User: The target is an IDEAL domain-containing protein from Bacillus: MKFKIGQSVLISSRGVVGKVVKATHHVSIEKGKELSVIKYKVEVDGLLYAQEFDESLLTYEDKEFRKIKIAEINSLIDQALDTKDKDWFIELNLQRKTLEEGLVE

The starting minibinder is: NPELRTYEIPLPGEPGETITIRYDPNAPPPEQLGITYAEIERAARTGDPRARRRLARAVRRLAARQ

Here is the predicted structure of the unmutated complex.
């Protein structure tokens, strides 16, 4: 198991940080073949429900990557303001807050 | 395959970690897993903590070989 329950992880495809809240080993035994894959439920601030990801879609968190993602989110916040998209603005601010919390230490 | 059995089994003493296992009871047990289908059934149906710990160790060994 690459990640632990409670660990912060990066969702590579989305560039956001989340917290592992559940891990499930999916095991299949058929016709002499054995497969095991691990999927993680990851909780992201601003999303109501934890989402499940294959282990390969997650990486260890990197503080330099957090800084890059915060800069990208600040640009998107400007775009949300320009288009008056209140729901998107609220979502982006929650994502930024989660990333900034990882930089405190 | 209508013969497949599927169980979701929480690990004792490890909150938030579970096993979802699917197997054909008519197929030979795999050597790598190192437990019997009866032990899988005991872990799933009775909640026996010893059976669940044995299953967890077997699954972790299988995952390490993948």
């Amino acid at each position: 198991m690459k990640f632990k329950i409670g660990q912060s992880v990066l969702i590579s495809s989305r560039g956001v940080v989340g917290k592992v809240v559940k891990a499930t080993h999916h095991v299949s035994i058929e016709k002499g073949k054995e497969l095991s894959v691990i999927k993680y439920k990851v909780e992201v601030d601003g999303l109501l429900y934890a989402q499940e990801f294959d282990e390969s879609l997650l990486t260890y968190e990197d503080k330099e990557f957090r800084k890059i993602k915060i800069a990208e989110i600040n640009s998107l916040i400007d775009q949300a303001l320009d288009t008056k998209d209140k729901d998107w603005f609220i979502e982006l601010n929650l994502q930024r807050k989660t990333l900034e919390e990882g930089l405190v230490e | 395959n209508p013969e497949l059995r599927t169980y979701e089994i929480p690990l004792p003493g490890e909150p938030g970690e579970t096993i979802t296992i699917r197997y054909d009871p008519n197929a030979p047990p795999p050597e790598q897993l190192g437990i019997t289908y009866a032990e899988i059934e005991r872990a799933a149906r009775t909640g026996d903590p010893r059976a669940r710990r044995r299953l967890a160790r077997a699954v972790r060994r299988l995952a390490a070989r993948q």

Where do they meet?

Model: The binder's second strand pairs with a target strand through backbone hydrogen bonds to target A23, H25, V27 and I29. The following binder loop rests on target I29 and E34, and the second helix covers target H25, V27, E34 and S36. All structures and binding outcomes here are predicted, not measured.

User: Call the best binder so far the parent sequence. Does changing it by P to L at position 15, R to A at 22 and Y to I at 37 gain affinity?

Model: No, predicted affinity is about unchanged. Loop residue 15 loses a glancing contact with target I5, while helix residue 37 still grazes target I29. A22 keeps the backbone bonds to target V27 and I29, which need no arginine side chain.

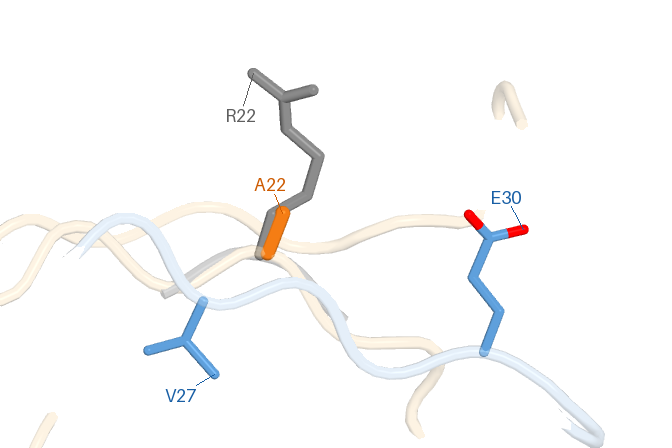
R to A at position 22 near target V27 and E30, with the old side chain gray, the new one orange and target residues blue. The close-ups each come from a single predicted structure, whose polar contacts are dashed; the text goes by what most predictions agree on, which may be fewer bonds.

User: Do E to Y at position 17, T to V at 18 and D to N at 24 tighten or loosen the complex?

Model: Neither; the modelled complex is about as tight. Y17 keeps the glutamate's contacts with target M1 and H25 and adds target A23. V18 gives up side-chain contacts with target K22 and T24, but both it and N24 preserve the strand pairing.

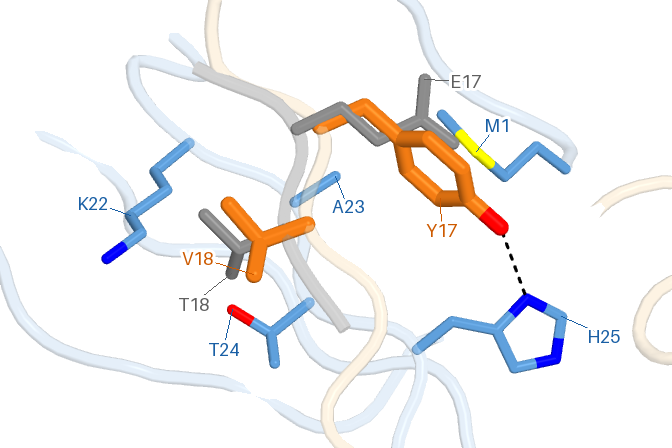
T to V at position 18 and E to Y at 17, with target M1 and K22 through H25.

User: Is binding stronger or weaker with T to G at position 18?

Model: Neither; it is predicted to be about equal. Glycine loses the packing against target K22 and the hydrogen bond to target T24, yet keeps the backbone bonds. The threonine side chain appears dispensable.

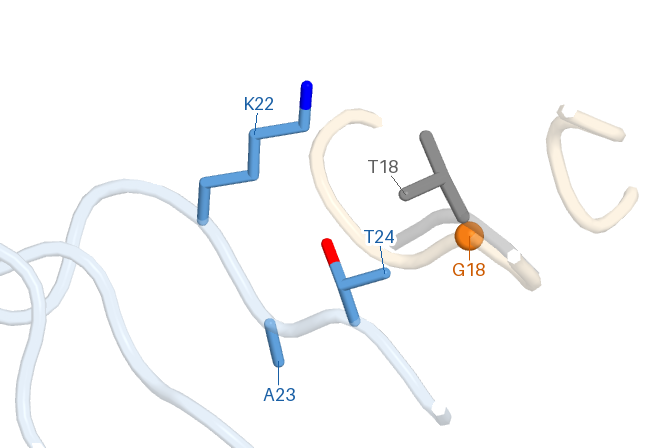
T to G at position 18, with target K22, A23 and T24.

User: What would you expect P to K at position 15 to do to binding?

Model: Probably nothing. Lysine, like proline, only brushes target I5 from the loop.

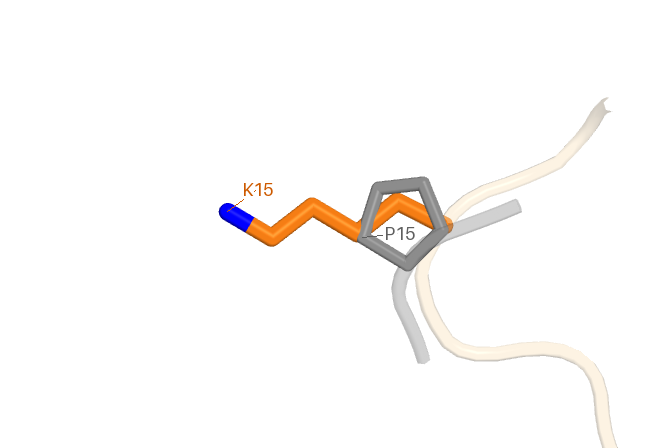
P to K at position 15, with no target residue close enough to draw.

User: Summarise the binding consequence of P to L at position 30.

Model: Reduced binding is predicted. The proline sits against target I29 and E34, whereas the variant cannot be placed reliably. Proline's ring restricts the backbone and may hold this loop in a useful shape.

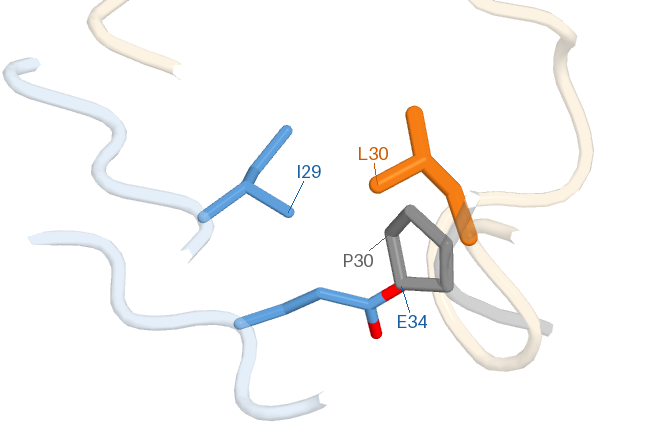
P to L at position 30, with target I29 and E34.

User: True or false: G to I at position 16, Y to A at 23 and Y to V at 37 together change binding very little.

Model: False; predicted binding deteriorates sharply. In the parent sequence, G16 bonds to the backbone of target A23, while Y23 leans on target I29 and Y37 grazes it. The variant has no dependable bound structure. A strained loop or lost packing could be responsible, but these substitutions cannot be separated.

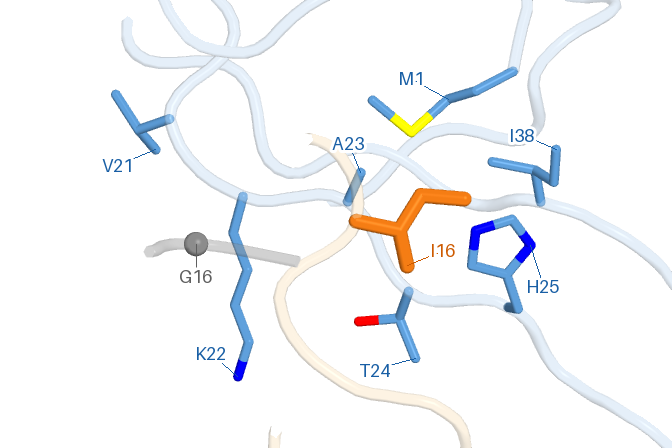
G to I at position 16, overlaid on the parent sequence's pose, near target M1 and V21 through H25.

User: Is E to D at position 17 a gain-of-affinity substitution?

Model: No, it reduces predicted affinity. E17 lies against target M1 and H25 and hydrogen-bonds to the histidine; with aspartate, the binder's placement becomes uncertain. The shorter side chain may bring its charge into a spot better suited to nonpolar packing.

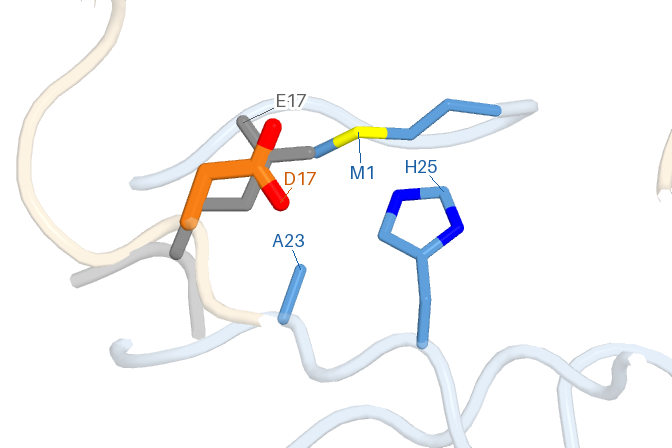
E to D at position 17, with target M1, A23 and H25.

User: Does P to R at position 15 tighten or loosen the modelled complex?

Model: Neither. Arginine skims target I5 as proline does, and a new hydrogen bond from binder Q66 to the backbone of target E34 brings no evident benefit.

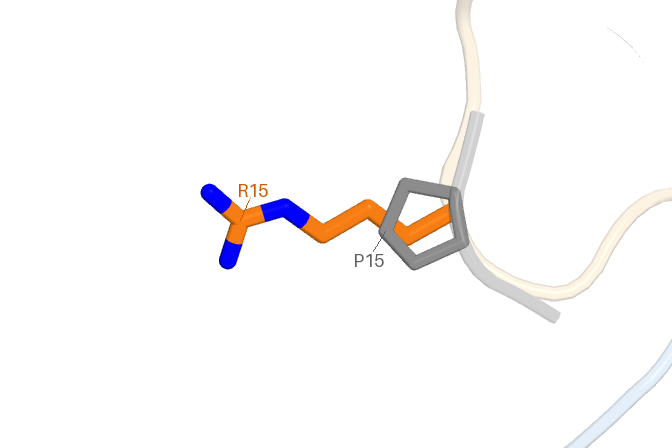
P to R at position 15, with no target residue near enough to show.

User: Stronger or weaker: T to E at position 18, T to V at 20 and Q to E at 32?

Model: Stronger, by prediction, and this variant becomes the parent sequence. E18 adds a salt bridge to target K22, and V20 packs against target T24 as well as H26, both retaining their backbone bonds. Loop residue 32 loses steady contact with target E34, while binder A27 gains target E30 and K31. Charge pairing and nonpolar packing plausibly help, though no substitution can take individual credit.

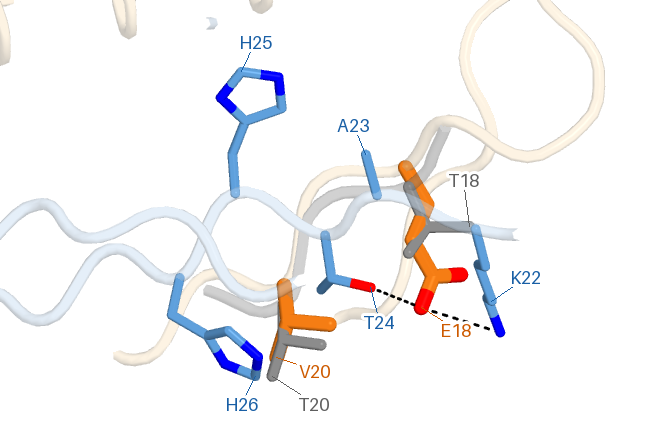
T to E at position 18 and T to V at 20, with target K22 through H26.

User: What do you expect from I to D at position 19?

Model: Probably much weaker binding. I19 rests on target H25 in the middle of the paired strand, and the variant finds no convincing docking arrangement. Aspartate removes hydrophobic surface and is a poor strand former; either could matter.

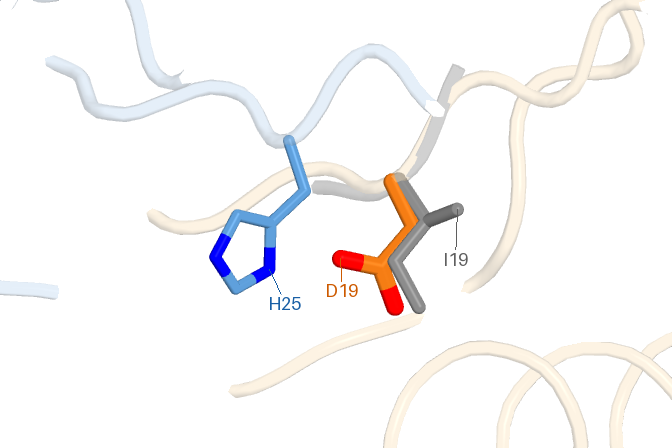
I to D at position 19, with target H25.

User: Summarise the effect of G to V at position 16, V to T at 20 and Q to W at 66.

Model: Greatly reduced predicted binding. In the parent sequence, G16 bonds to target A23, V20 covers target T24 and H26, and terminal Q66 bonds to the backbone of target E34 and S36. The variant's structure is too uncertain to show which contact suffers.

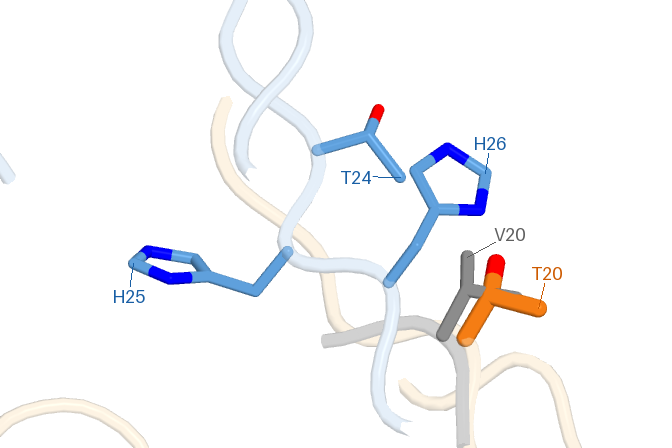
V to T at position 20, with target T24, H25 and H26.

User: True or false: G to Y at position 16 changes binding very little.

Model: True, as modelled. Y16 keeps the backbone bond to target A23 and reaches target I5. Elsewhere, bonds to target E34 appear as packing against target E30 and K31 fades. Position 16 can evidently accommodate a large side chain.

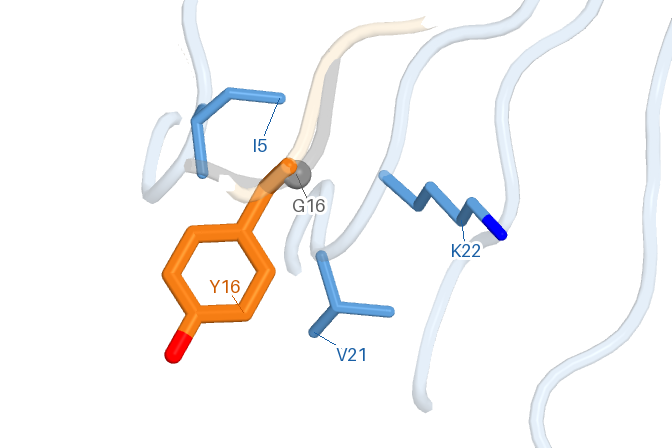
G to Y at position 16, with target I5, V21 and K22.

User: Is E to Q at position 18 a gain-of-affinity substitution?

Model: No, computed affinity stays about level. Glutamine loses the salt bridge but still lies against target K22 and T24 and hydrogen-bonds to the latter. This suggests the charge alone does not explain the earlier gain.

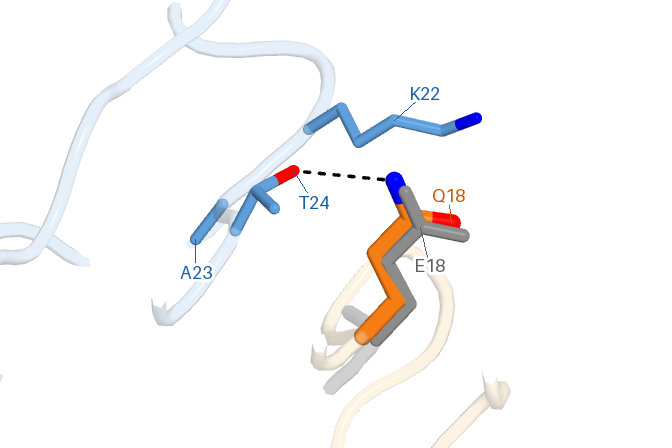
E to Q at position 18, with target K22, A23 and T24.

User: Do G to V at position 16, E to Q at 17 and P to N at 30 tighten or loosen the complex?

Model: They loosen the modelled complex. Backbone bonding to target A23 passes from binder positions 16 and 18 to Q17, and V16 moves onto target T24 and H25, suggesting a slipped strand pairing. N30 hydrogen-bonds to target G32 and E34 but lacks the proline's contact with target I29. Either disturbance could contribute.

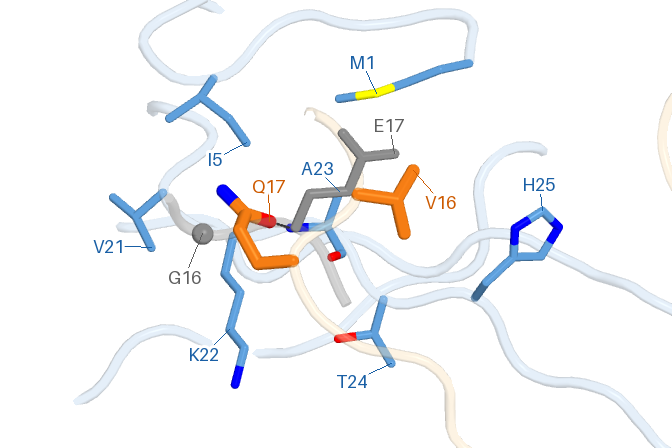
E to Q at position 17 and G to V at 16, with target M1, I5 and V21 through H25.

User: Stronger or weaker with E to V at position 17?

Model: Stronger in the prediction, so V17 joins the parent sequence. It gives up the glutamate's contacts with target H25 and nestles against target M1 and I5. A nonpolar, strand-favoring residue probably suits that hydrophobic patch, consistent with aspartate faring poorly there.

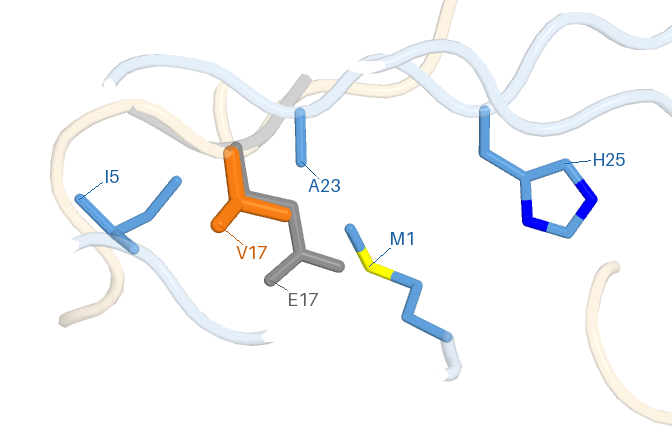
E to V at position 17, with target M1, I5, A23 and H25.

User: What would you expect L to Y at position 62 to do?

Model: Probably nothing to binding strength. In the parent sequence, this helix leucine only grazes target V27 and E34. Tyrosine packs and hydrogen-bonds with target E34, but binder D24 loses its backbone bond to target I29, so gains and losses may cancel.

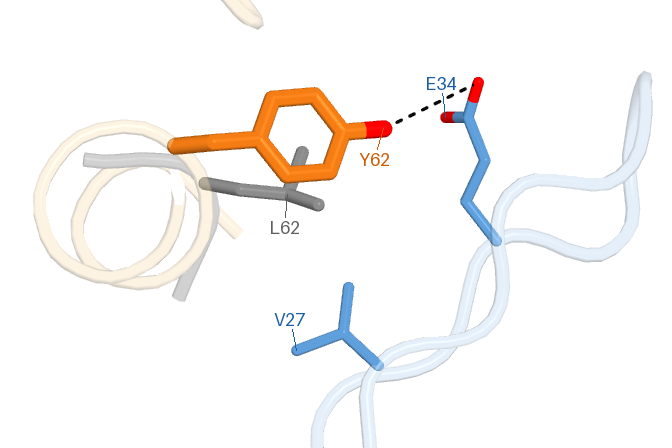
L to Y at position 62, with target V27 and E34.

User: Summarise the consequence of N to Q at position 1, E to V at 18 and P to L at 30.

Model: Much reduced binding is predicted. Position 1 has no lasting target contact either way. V18 keeps its backbone bonds but loses the salt bridge and packing at target K22 and T24, while L30 still touches target I29 and E34. Leucine at 30 is a suspect, being unfavorable alone in the starting binder, but the contacts do not fully explain so large a drop.

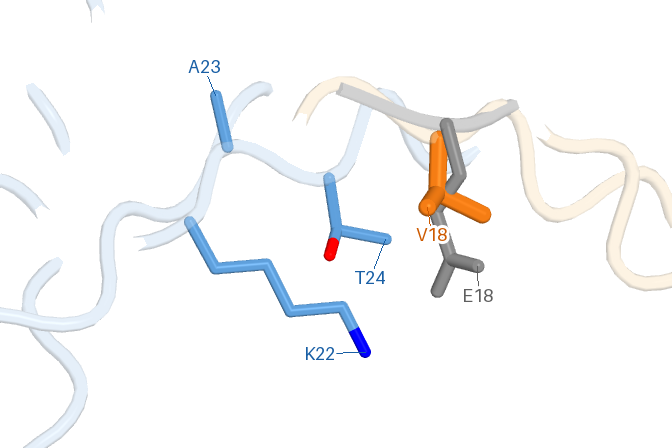
E to V at position 18, with target K22, A23 and T24.

User: True or false: Q to H at position 66 changes binding very little.

Model: True, according to the prediction. Q66 only lightly touches target E34, L35 and S36 in the current parent sequence, so histidine's lack of a stable contact seems to cost little.

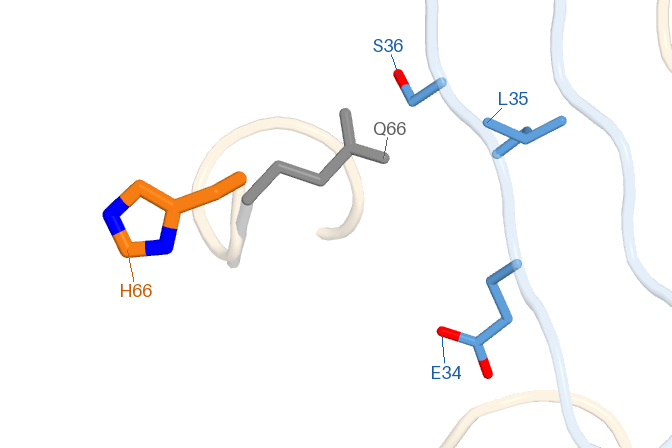
Q to H at position 66, with target E34, L35 and S36.

User: Is E to R at position 31 a gain-of-affinity substitution?

Model: Yes, predicted affinity improves, and the substitution is kept. E31 has no persistent target contact, whereas R31 and its neighbor E32 both use their backbones to hydrogen-bond to target E34. Replacing a negative charge with a positive one may let the loop settle nearer that glutamate, although no salt bridge to it appears.

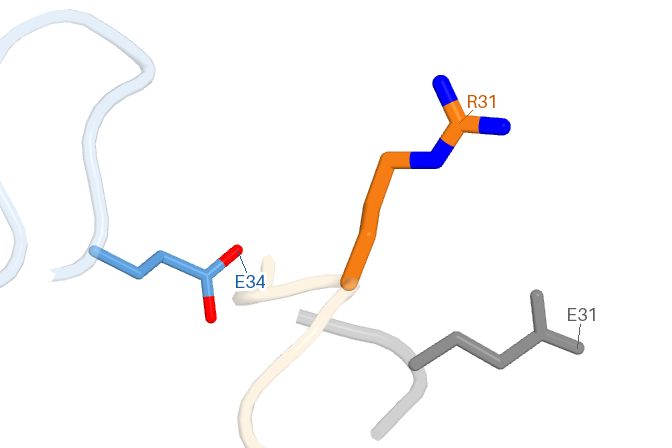
E to R at position 31, with target E34.

User: Which design is best overall?

Model: The best is this sequence: NPELRTYEIPLPGEPGVEIVIRYDPNAPPPRELGITYAEIERAARTGDPRARRRLARAVRRLAARQ

It carries V17, E18, V20, R31 and E32. Its interface is confidently modelled, and its predicted binding is far better than the starting binder's.

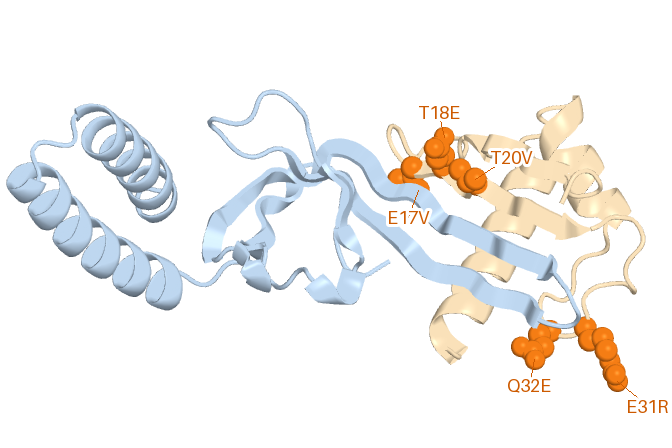
The whole final complex, with the target pale blue, the binder pale orange and side chains that differ from the start as orange spheres.

User: What does this target want from a binder?

Model: The predictions favor a binder strand whose backbone pairs with target A23 through I29, backed by nonpolar side chains: valine at 17 against target M1 and I5, and isoleucine at 19 against target H25. Glutamate or glutamine at 18 suits target K22 and T24, alongside valine at 20, though their separate contributions are unresolved. Near target E34, the favored loop has proline at 30 and arginine rather than glutamate at 31. The second helix adds contacts, but the substitutions at 62 and 66, like those at loop position 15, make little difference alone.

The predictions disfavor aspartate at 17 or 19 and replacing P30. Valine and isoleucine at 16 also warrant caution: tyrosine is tolerated there, so branching close to the backbone may be the problem, though both appear only alongside other substitutions.